# Reshaping a minibinder for the transgelin CH domain

The target is the calponin-homology (CH) domain of *Schizosaccharomyces pombe* transgelin: SQLEKEAREWIEETLHTKLNAQLDLLDQLQSGVILCRICKEALGANIRYKESNMPFVQMENISAFINYAQQVVHVPSQDMFQTSDLFERRNDEQVLRSIHSFSRYAA

The starting design is an 86-residue minibinder: MKLKDFIEKVRSGEYGLRIAQGDLILYAHPSEDEDEEEDGFYVFLLKGNKITGYKASSLEEAERTVKRIMKEYNLEIKDARLIPLN

A model of the two together, with the target as the first chain:
Amino acid sequence: SQLEKEAREWIEETLHTKLNAQLDLLDQLQSGVILCRICKEALGANIRYKESNMPFVQMENISAFINYAQQVVHVPSQDMFQTSDLFERRNDEQVLRSIHSFSRYAA
Amino acid sequence: MKLKDFIEKVRSGEYGLRIAQGDLILYAHPSEDEDEEEDGFYVFLLKGNKITGYKASSLEEAERTVKRIMKEYNLEIKDARLIPLN
Repeated sequence: SQLEKEAREWIEETLHTKLNAQLDLLDQLQSGVILCRICKEALGANIRYKESNMPFVQMENISAFINYAQQVVHVPSQDMFQTSDLFERRNDEQVLRSIHSFSRYAA
Repeated sequence: MKLKDFIEKVRSGEYGLRIAQGDLILYAHPSEDEDEEEDGFYVFLLKGNKITGYKASSLEEAERTVKRIMKEYNLEIKDARLIPLN
């Protein structure tokens, strides 16, 4: 979708990297690592996260991103996704909406 | 498969257990804590943003914890799945 394409482009520009064009964006975001990297590397966040294949660790990364987005960047609650929206792919559009909103408020 | 069978597969670290009903999802898998005992496990619930975790020091404790949560929240073994961790 256009929203997905815009989110991918923004992430790649923000981190100065290329995501795998052959893989689904949200699958690549599932571990929470890319989202936390945006916070730490682009915005200077004091945020802890860890690369891991373990669901608990990945959910902790996602929770850290959500907390930073709401508490520091001030993404409105109605724009913010929940951990299950991403990890369980329960609401892809809300995840994308959150990234778009984050990009505006972090500017 | 019975719960014991799922729990034994979790031991290897190649799989986690996932049991979902509606918005509530139970997970169980080994911990990654390098400073901990080999048999450390996490058992946890996800609902929306809420993560409620239980750390178990053994596979037997993990199984007891999973059973307790299944009874409390009416989770059923027919909804259990193994998820790859690699």

The site spans two stretches of the target. One runs through Met54, Pro55, Phe56 and Met59 and is largely hydrophobic. The other runs from Gln82 to Arg90 and mixes polar groups, the ring of Phe87 and the charges of Glu88 and Arg90. The binder meets them with its β-strands and loops.

None of these binders has been made or assayed, so every structure and outcome here is a prediction. Each trial starts from the best design so far, the current lead, and is compared with it.

## Trial 1: L46S

Binder Leu46, on strand 3, sits against target Met59, Thr83 and Ser84. Serine here is predicted to weaken binding greatly. It only grazes Met59, and nearby binder Gly48 loses its backbone hydrogen bonds to Thr83 and Ser84. The leucine probably both buries nonpolar surface and holds the following loop in register.

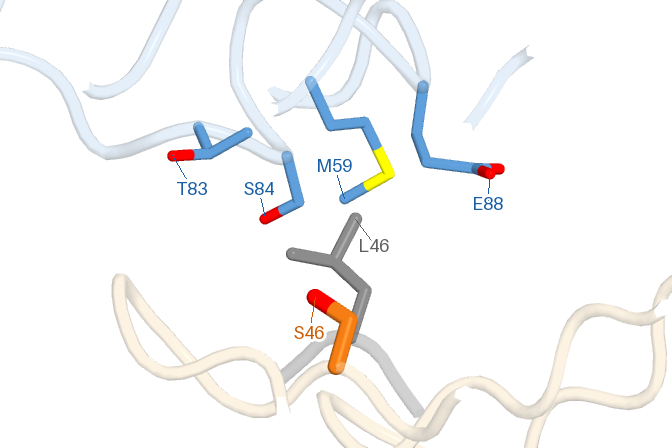
L46S near target Met59, Thr83 and Ser84, with the old side chain gray, the new one orange and the target's residues blue. Throughout, dashed lines are the polar contacts of just the one model drawn; only those that persist from model to model count as bonds in the text.

## Trial 2: N49H

In that loop, binder Asn49 touches target Gln82 and hydrogen-bonds to both the backbone and side chain of Thr83. With histidine, the predicted effect is strongly negative. The Gln82 contact survives, but the bonds to Thr83 go, including the one from binder Gly48. The ring apparently cannot reproduce the geometry of the small amide.

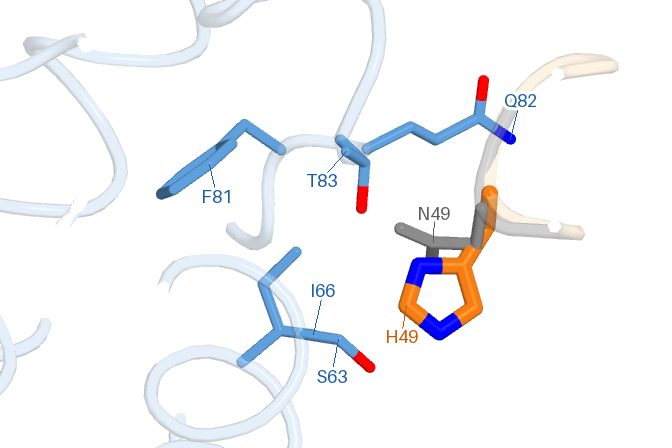
N49H beside target Gln82 and Thr83.

## Trial 3: I51Y

Binder Ile51, on strand 4, rests on target Met59. The tyrosine variant is predicted to bind much worse. Its ring reaches further, adding target Phe56, Glu60 and Ser63, yet binder Gly48 loses its backbone bond to Thr83. The extra bulk may prop the neighbouring loop away from the target.

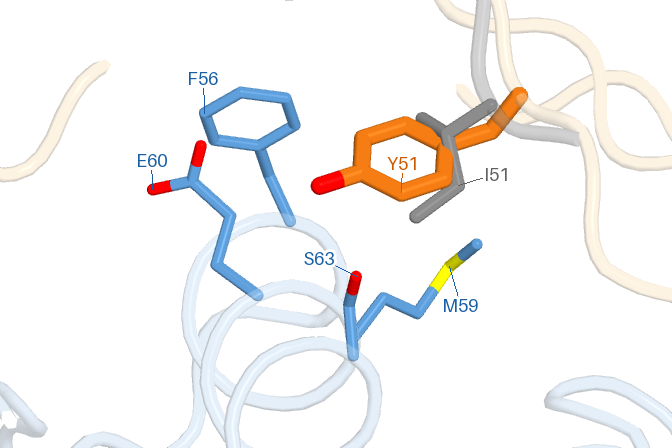
I51Y with target Phe56, Met59, Glu60 and Ser63.

## Trial 4: Y27K/N86T

Binder Tyr27, on strand 2, lies against target Met59 and Phe87 and hydrogen-bonds to Glu88, while the terminal Asn86 just brushes target Asn53. Together these changes are predicted to weaken binding severely, and the complex can no longer be modelled reliably. Losing the well-connected tyrosine is the likelier cause, though this trial cannot separate the two.

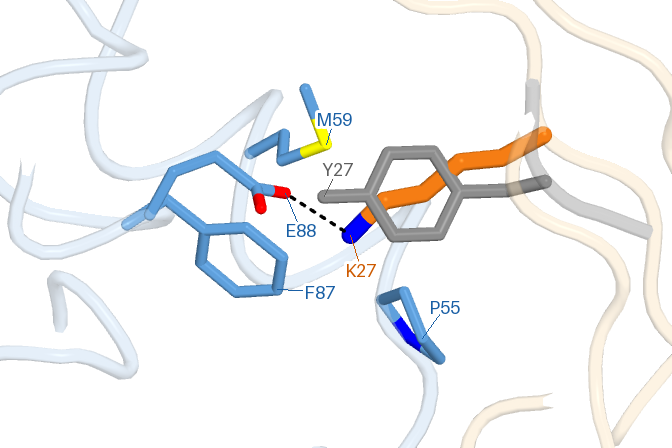
Y27K near target Pro55, Met59, Phe87 and Glu88.

## Trial 5: R18L

Binder Arg18, on strand 1, forms a salt bridge with target Glu88 but also lies near the like charge of target Arg90. Leucine has a large negative predicted effect, leaving the binder's placement uncertain. The salt bridge seems to be worth more than any relief from repulsion.

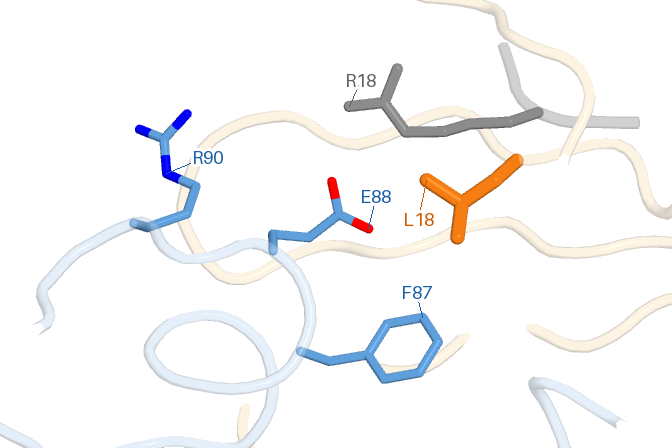
R18L near target Glu88 and Arg90.

## Trial 6: L46K

Lysine now replaces the binder leucine that contacts target Met59, Thr83 and Ser84. This variant is predicted to bind far worse, and no dependable binding mode emerges. Lysine has length to spare, but probably brings a charge where it is costly to bury. Read alongside serine, it suggests that position 46 needs nonpolar bulk.

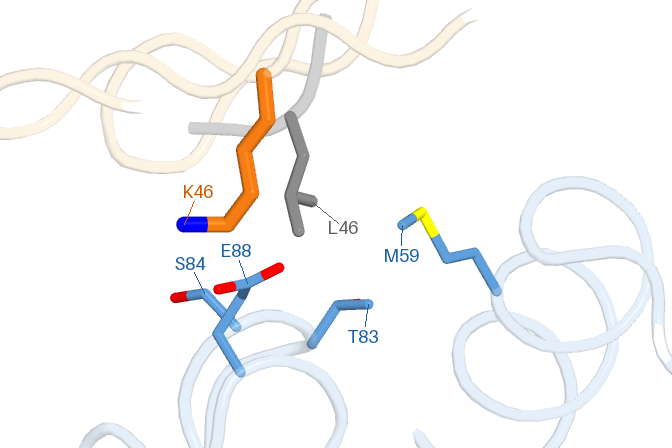
L46K laid onto the earlier design's pose, with target Met59, Thr83 and Ser84.

## Trial 7: A20P

Binder Ala20, on strand 1, has no lasting contact with the target. Proline is predicted to strengthen binding, and this design becomes the current lead. Pro20 also stays clear of the target, although binder Ile51 now reaches target Phe56. The contacts do not really explain the gain; proline may stiffen the backbone leading into the loop around binder Gly22.

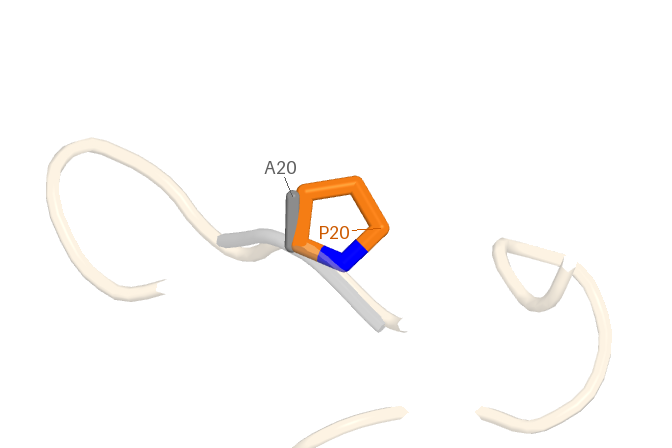
A20P, with no target residue close enough to be drawn.

## Trial 8: I69V

Binder Ile69 belongs to helix 2 and is not part of the interface. Shortening it to valine leaves predicted binding about the same, so isoleucine stays. Valine makes no regular target contact either, and the helix seems to tolerate the missing methyl group.

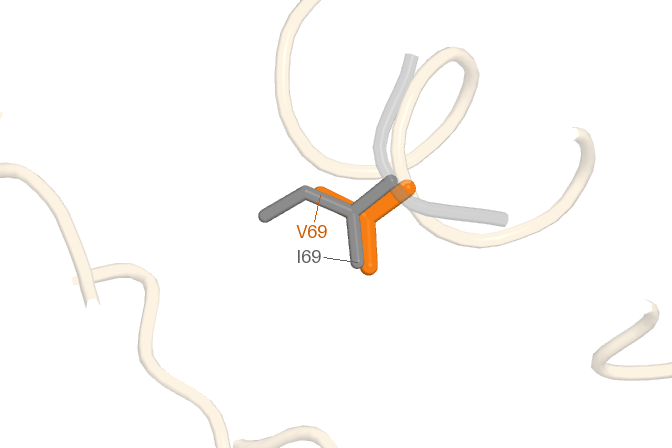
I69V, with no target residue near enough to show.

## Trial 9: I25V/F44V

Binder Ile25, on strand 2, touches target Glu88, and Phe44, on strand 3, covers target Pro55, Phe56 and Met59. The double variant is predicted to bind better and takes over as the current lead, with Pro20 retained.

Val25 still touches Glu88, and Val44 keeps Phe56 and Met59 while giving up Pro55. Binder Tyr27 now reaches Pro55, and Leu46 gains target Phe87, although a salt bridge between binder Asp23 and target Arg90 is lost. Valine suits β-strands, and the smaller side chains may let the sheet settle more snugly. Neither change is tried alone, so the credit belongs to the pair.

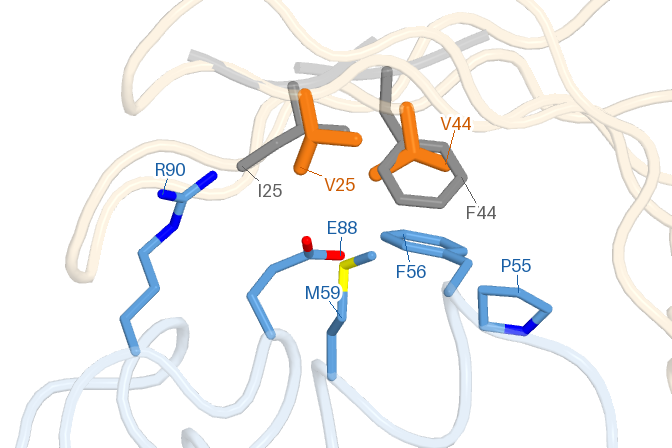
I25V/F44V with target Pro55, Phe56, Met59 and Glu88.

## Trial 10: N49Y/I51M

Binder Asn49 touches target Gln82 and hydrogen-bonds to Thr83, while Ile51 contacts Phe56 and Met59. The predicted effect of replacing both is sharply negative. Met51 keeps those contacts and adds target Glu60, but Tyr49 retains only Gln82. The lost bonds to Thr83 echo N49H and are a plausible cause, though the longer methionine may contribute.

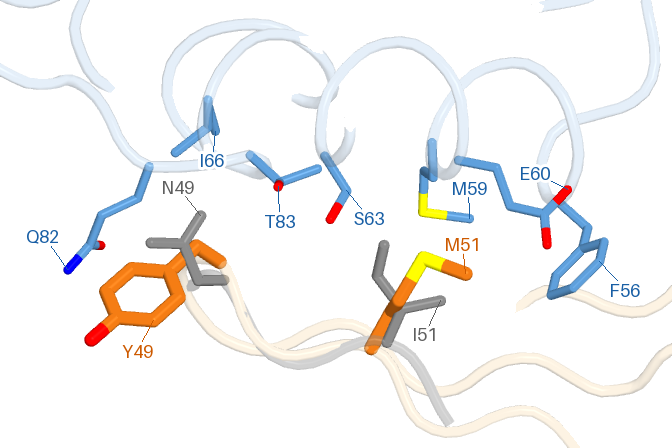
N49Y/I51M near target Phe56, Met59, Glu60, Gln82 and Thr83.

## Trial 11: R18K/D23E

Both changes conserve charge. Binder Arg18 pairs with target Glu88, and the loop residue Asp23 makes only glancing contact with target Arg90. Predicted binding is essentially unchanged, and the current lead stands. Lys18 preserves the salt bridge, while Glu23 remains marginal. Compared with R18L, this suggests that position 18 needs a positive charge more than arginine itself.

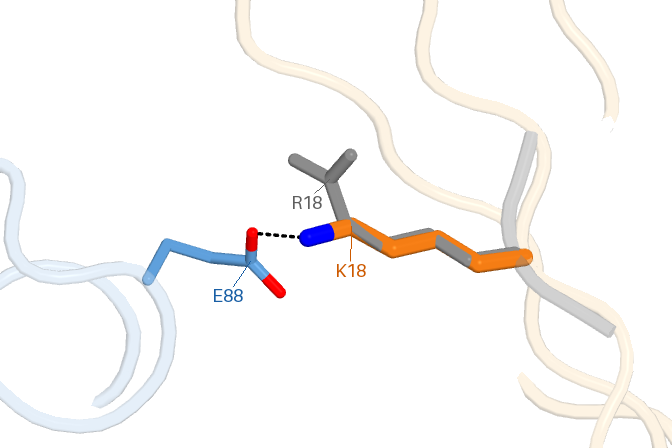
R18K beside target Glu88.

## Trial 12: I7L

Binder Ile7, in helix 1, does not engage the target. The predicted effect of leucine is neutral, and the change is not kept. Leu7 stays out of the interface too, and a hydrophobic residue of equal size presumably serves the fold just as well.

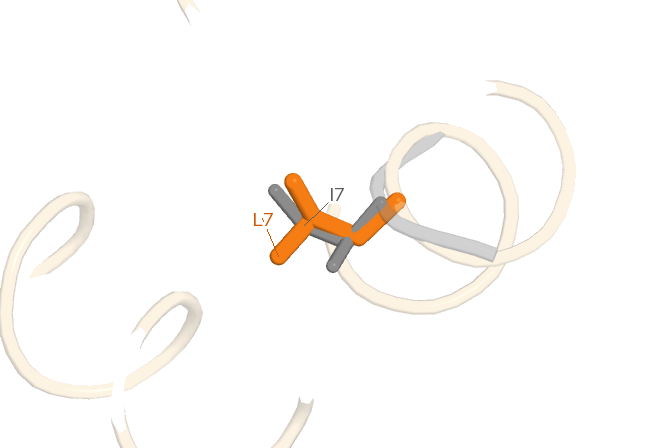
I7L, with no target residue within drawing range.

## Trial 13: D23F

Phenylalanine replaces binder Asp23, which only skims target Arg90. This is predicted to weaken binding substantially. The ring finds target Phe87 and Glu88, but the whole binder shifts. Its Gly22 loses a backbone hydrogen bond to Arg90, Val25 moves from Glu88 to Pro55, and Tyr27 trades Met59 for Met54. Even with a new bond from binder Arg18 to the Glu88 backbone, the rearranged interface appears to fit less well.

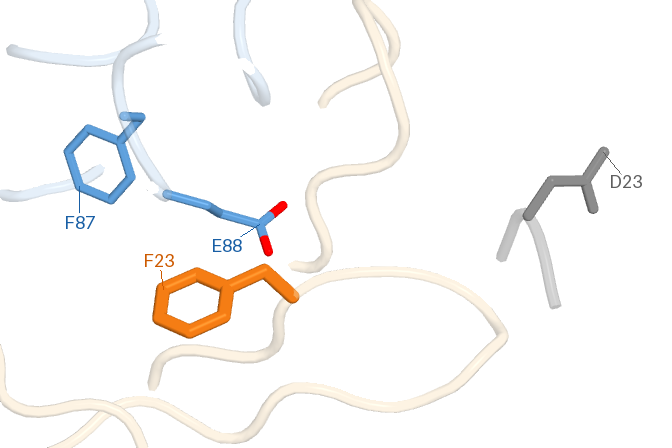
D23F near target Phe87 and Glu88, with the old binder laid onto the new pose.

## Trial 14: Y42H/G48Y

Binder Tyr42, on strand 3, contacts target Phe56, and Gly48 hydrogen-bonds through its backbone to Thr83 and Ser84. The variant is predicted to bind about as well as the current lead and is not carried forward.

His42 still meets Phe56. Tyr48 keeps the backbone-to-backbone bonds and adds target Gln82, though a further bond to Ser84 drops out, and binder Asp23 regains its salt bridge with Arg90. Position 48 seems to work mainly through its main chain, although opposing effects of the two changes could be cancelling.

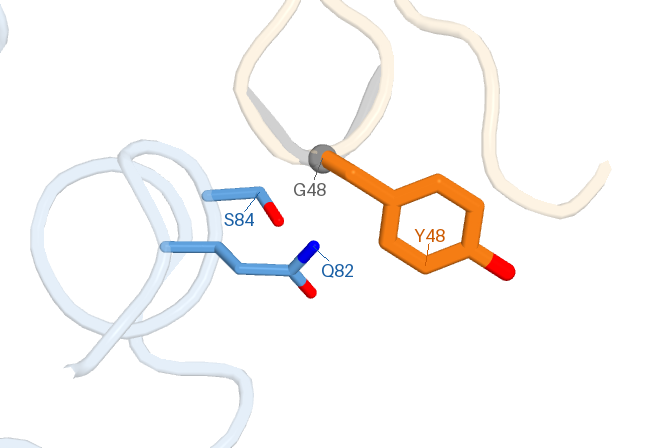
G48Y beside target Gln82 and Ser84.

## Trial 15: Y27E

In the current lead, binder Tyr27 contacts target Pro55, Met59, Phe87 and Glu88, and hydrogen-bonds to the last of these. Glutamate is predicted to weaken binding drastically, with no trustworthy model of the complex. This single change shows how much rests on position 27. It removes a ring that spans both stretches of the site and probably puts a negative charge close to Glu88.

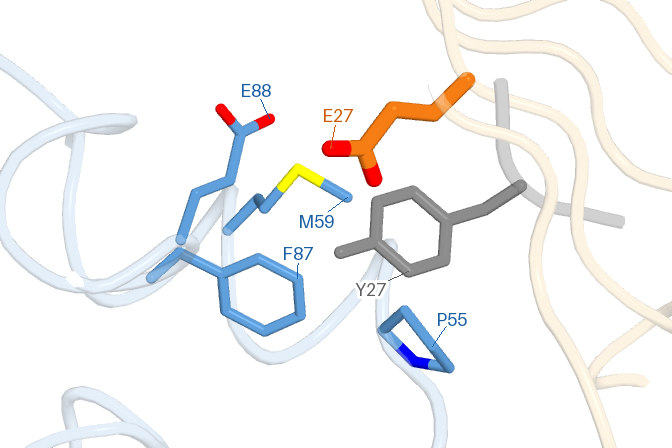
Y27E among target Pro55, Met59, Phe87 and Glu88.

## Trial 16: I51T

Binder Ile51 lies against target Phe56 and Met59. Threonine makes little difference to predicted binding, so isoleucine remains. Thr51 holds both contacts despite being smaller and more polar. Given the result with tyrosine, a compact, β-branched shape may matter more here than strong hydrophobicity.

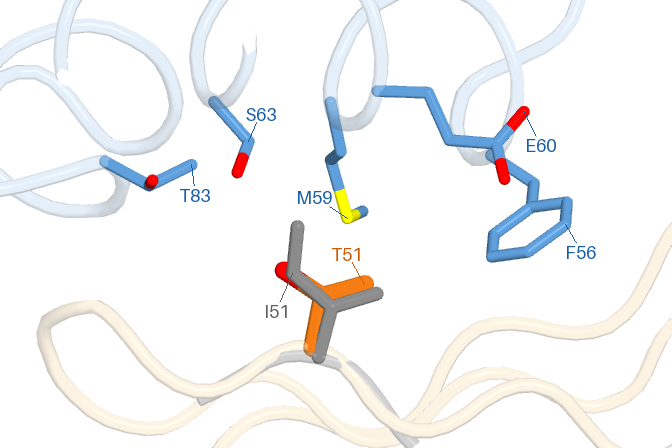
I51T next to target Phe56 and Met59.

## Trial 17: Y27Q/Y42F

Two binder tyrosines change: Tyr27, which links target Pro55 and Met59 with Phe87 and Glu88, and Tyr42, which touches Phe56. The predicted effect is heavily negative, and the binder's position is again unresolved. Y42F is conservative, so suspicion falls on Y27Q, although it is not isolated. Since positive, negative and neutral replacements all appear in much poorer designs, the missing tyrosine is a better common explanation than charge.

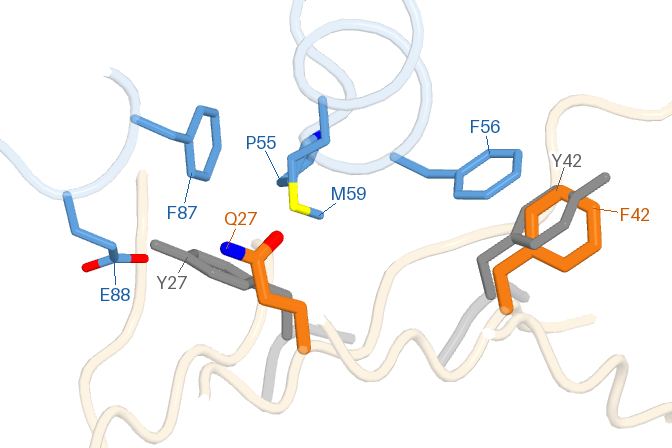
Y27Q/Y42F near target Pro55, Phe56, Met59, Phe87 and Glu88.

## The final design

The best design overall comes from trial 9 and carries A20P/I25V/F44V: MKLKDFIEKVRSGEYGLRIPQGDLVLYAHPSEDEDEEEDGFYVVLLKGNKITGYKASSLEEAERTVKRIMKEYNLEIKDARLIPLN

It is predicted to bind better than the starting design, and its interface is modelled with confidence.

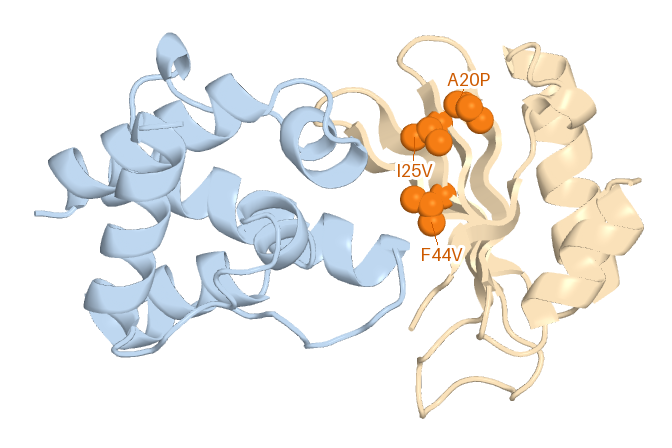
The final complex, with the target pale blue, the binder pale orange and the side chains that differ from the start as orange spheres.

## What this target wants from a binder

The predictions favor a closely fitting, largely nonpolar sheet over target Pro55, Phe56, Met59 and Phe87. On the binder, that means tyrosine at 27, whose hydroxyl also reaches Glu88, and leucine at 46. Around them, the preference is for valines at 25 and 44, taken together, and a compact isoleucine or threonine at 51. Position 42 meets Phe56 with a ring, either tyrosine or, in one paired change, histidine.

At the edges, the predictions favor precise polar contacts: arginine or lysine at binder position 18 for target Glu88, asparagine at 49 for Thr83, and a backbone at 48 that can pair with Thr83 and Ser84. Proline is favored at 20, apparently for an indirect reason. Binder His29, Glu32 and Leu85 engage the target between Lys50 and Phe56, and Gly22 bonds to Arg90, but none is varied, so their importance is untested.

The predictions argue against replacing binder Tyr27 or Leu46 with charged or small polar residues, removing the charge at 18, or putting rings at 23, 49 or 51. Touching more of this target does not help when it costs the hydrogen bonds that appear to keep the binder in place.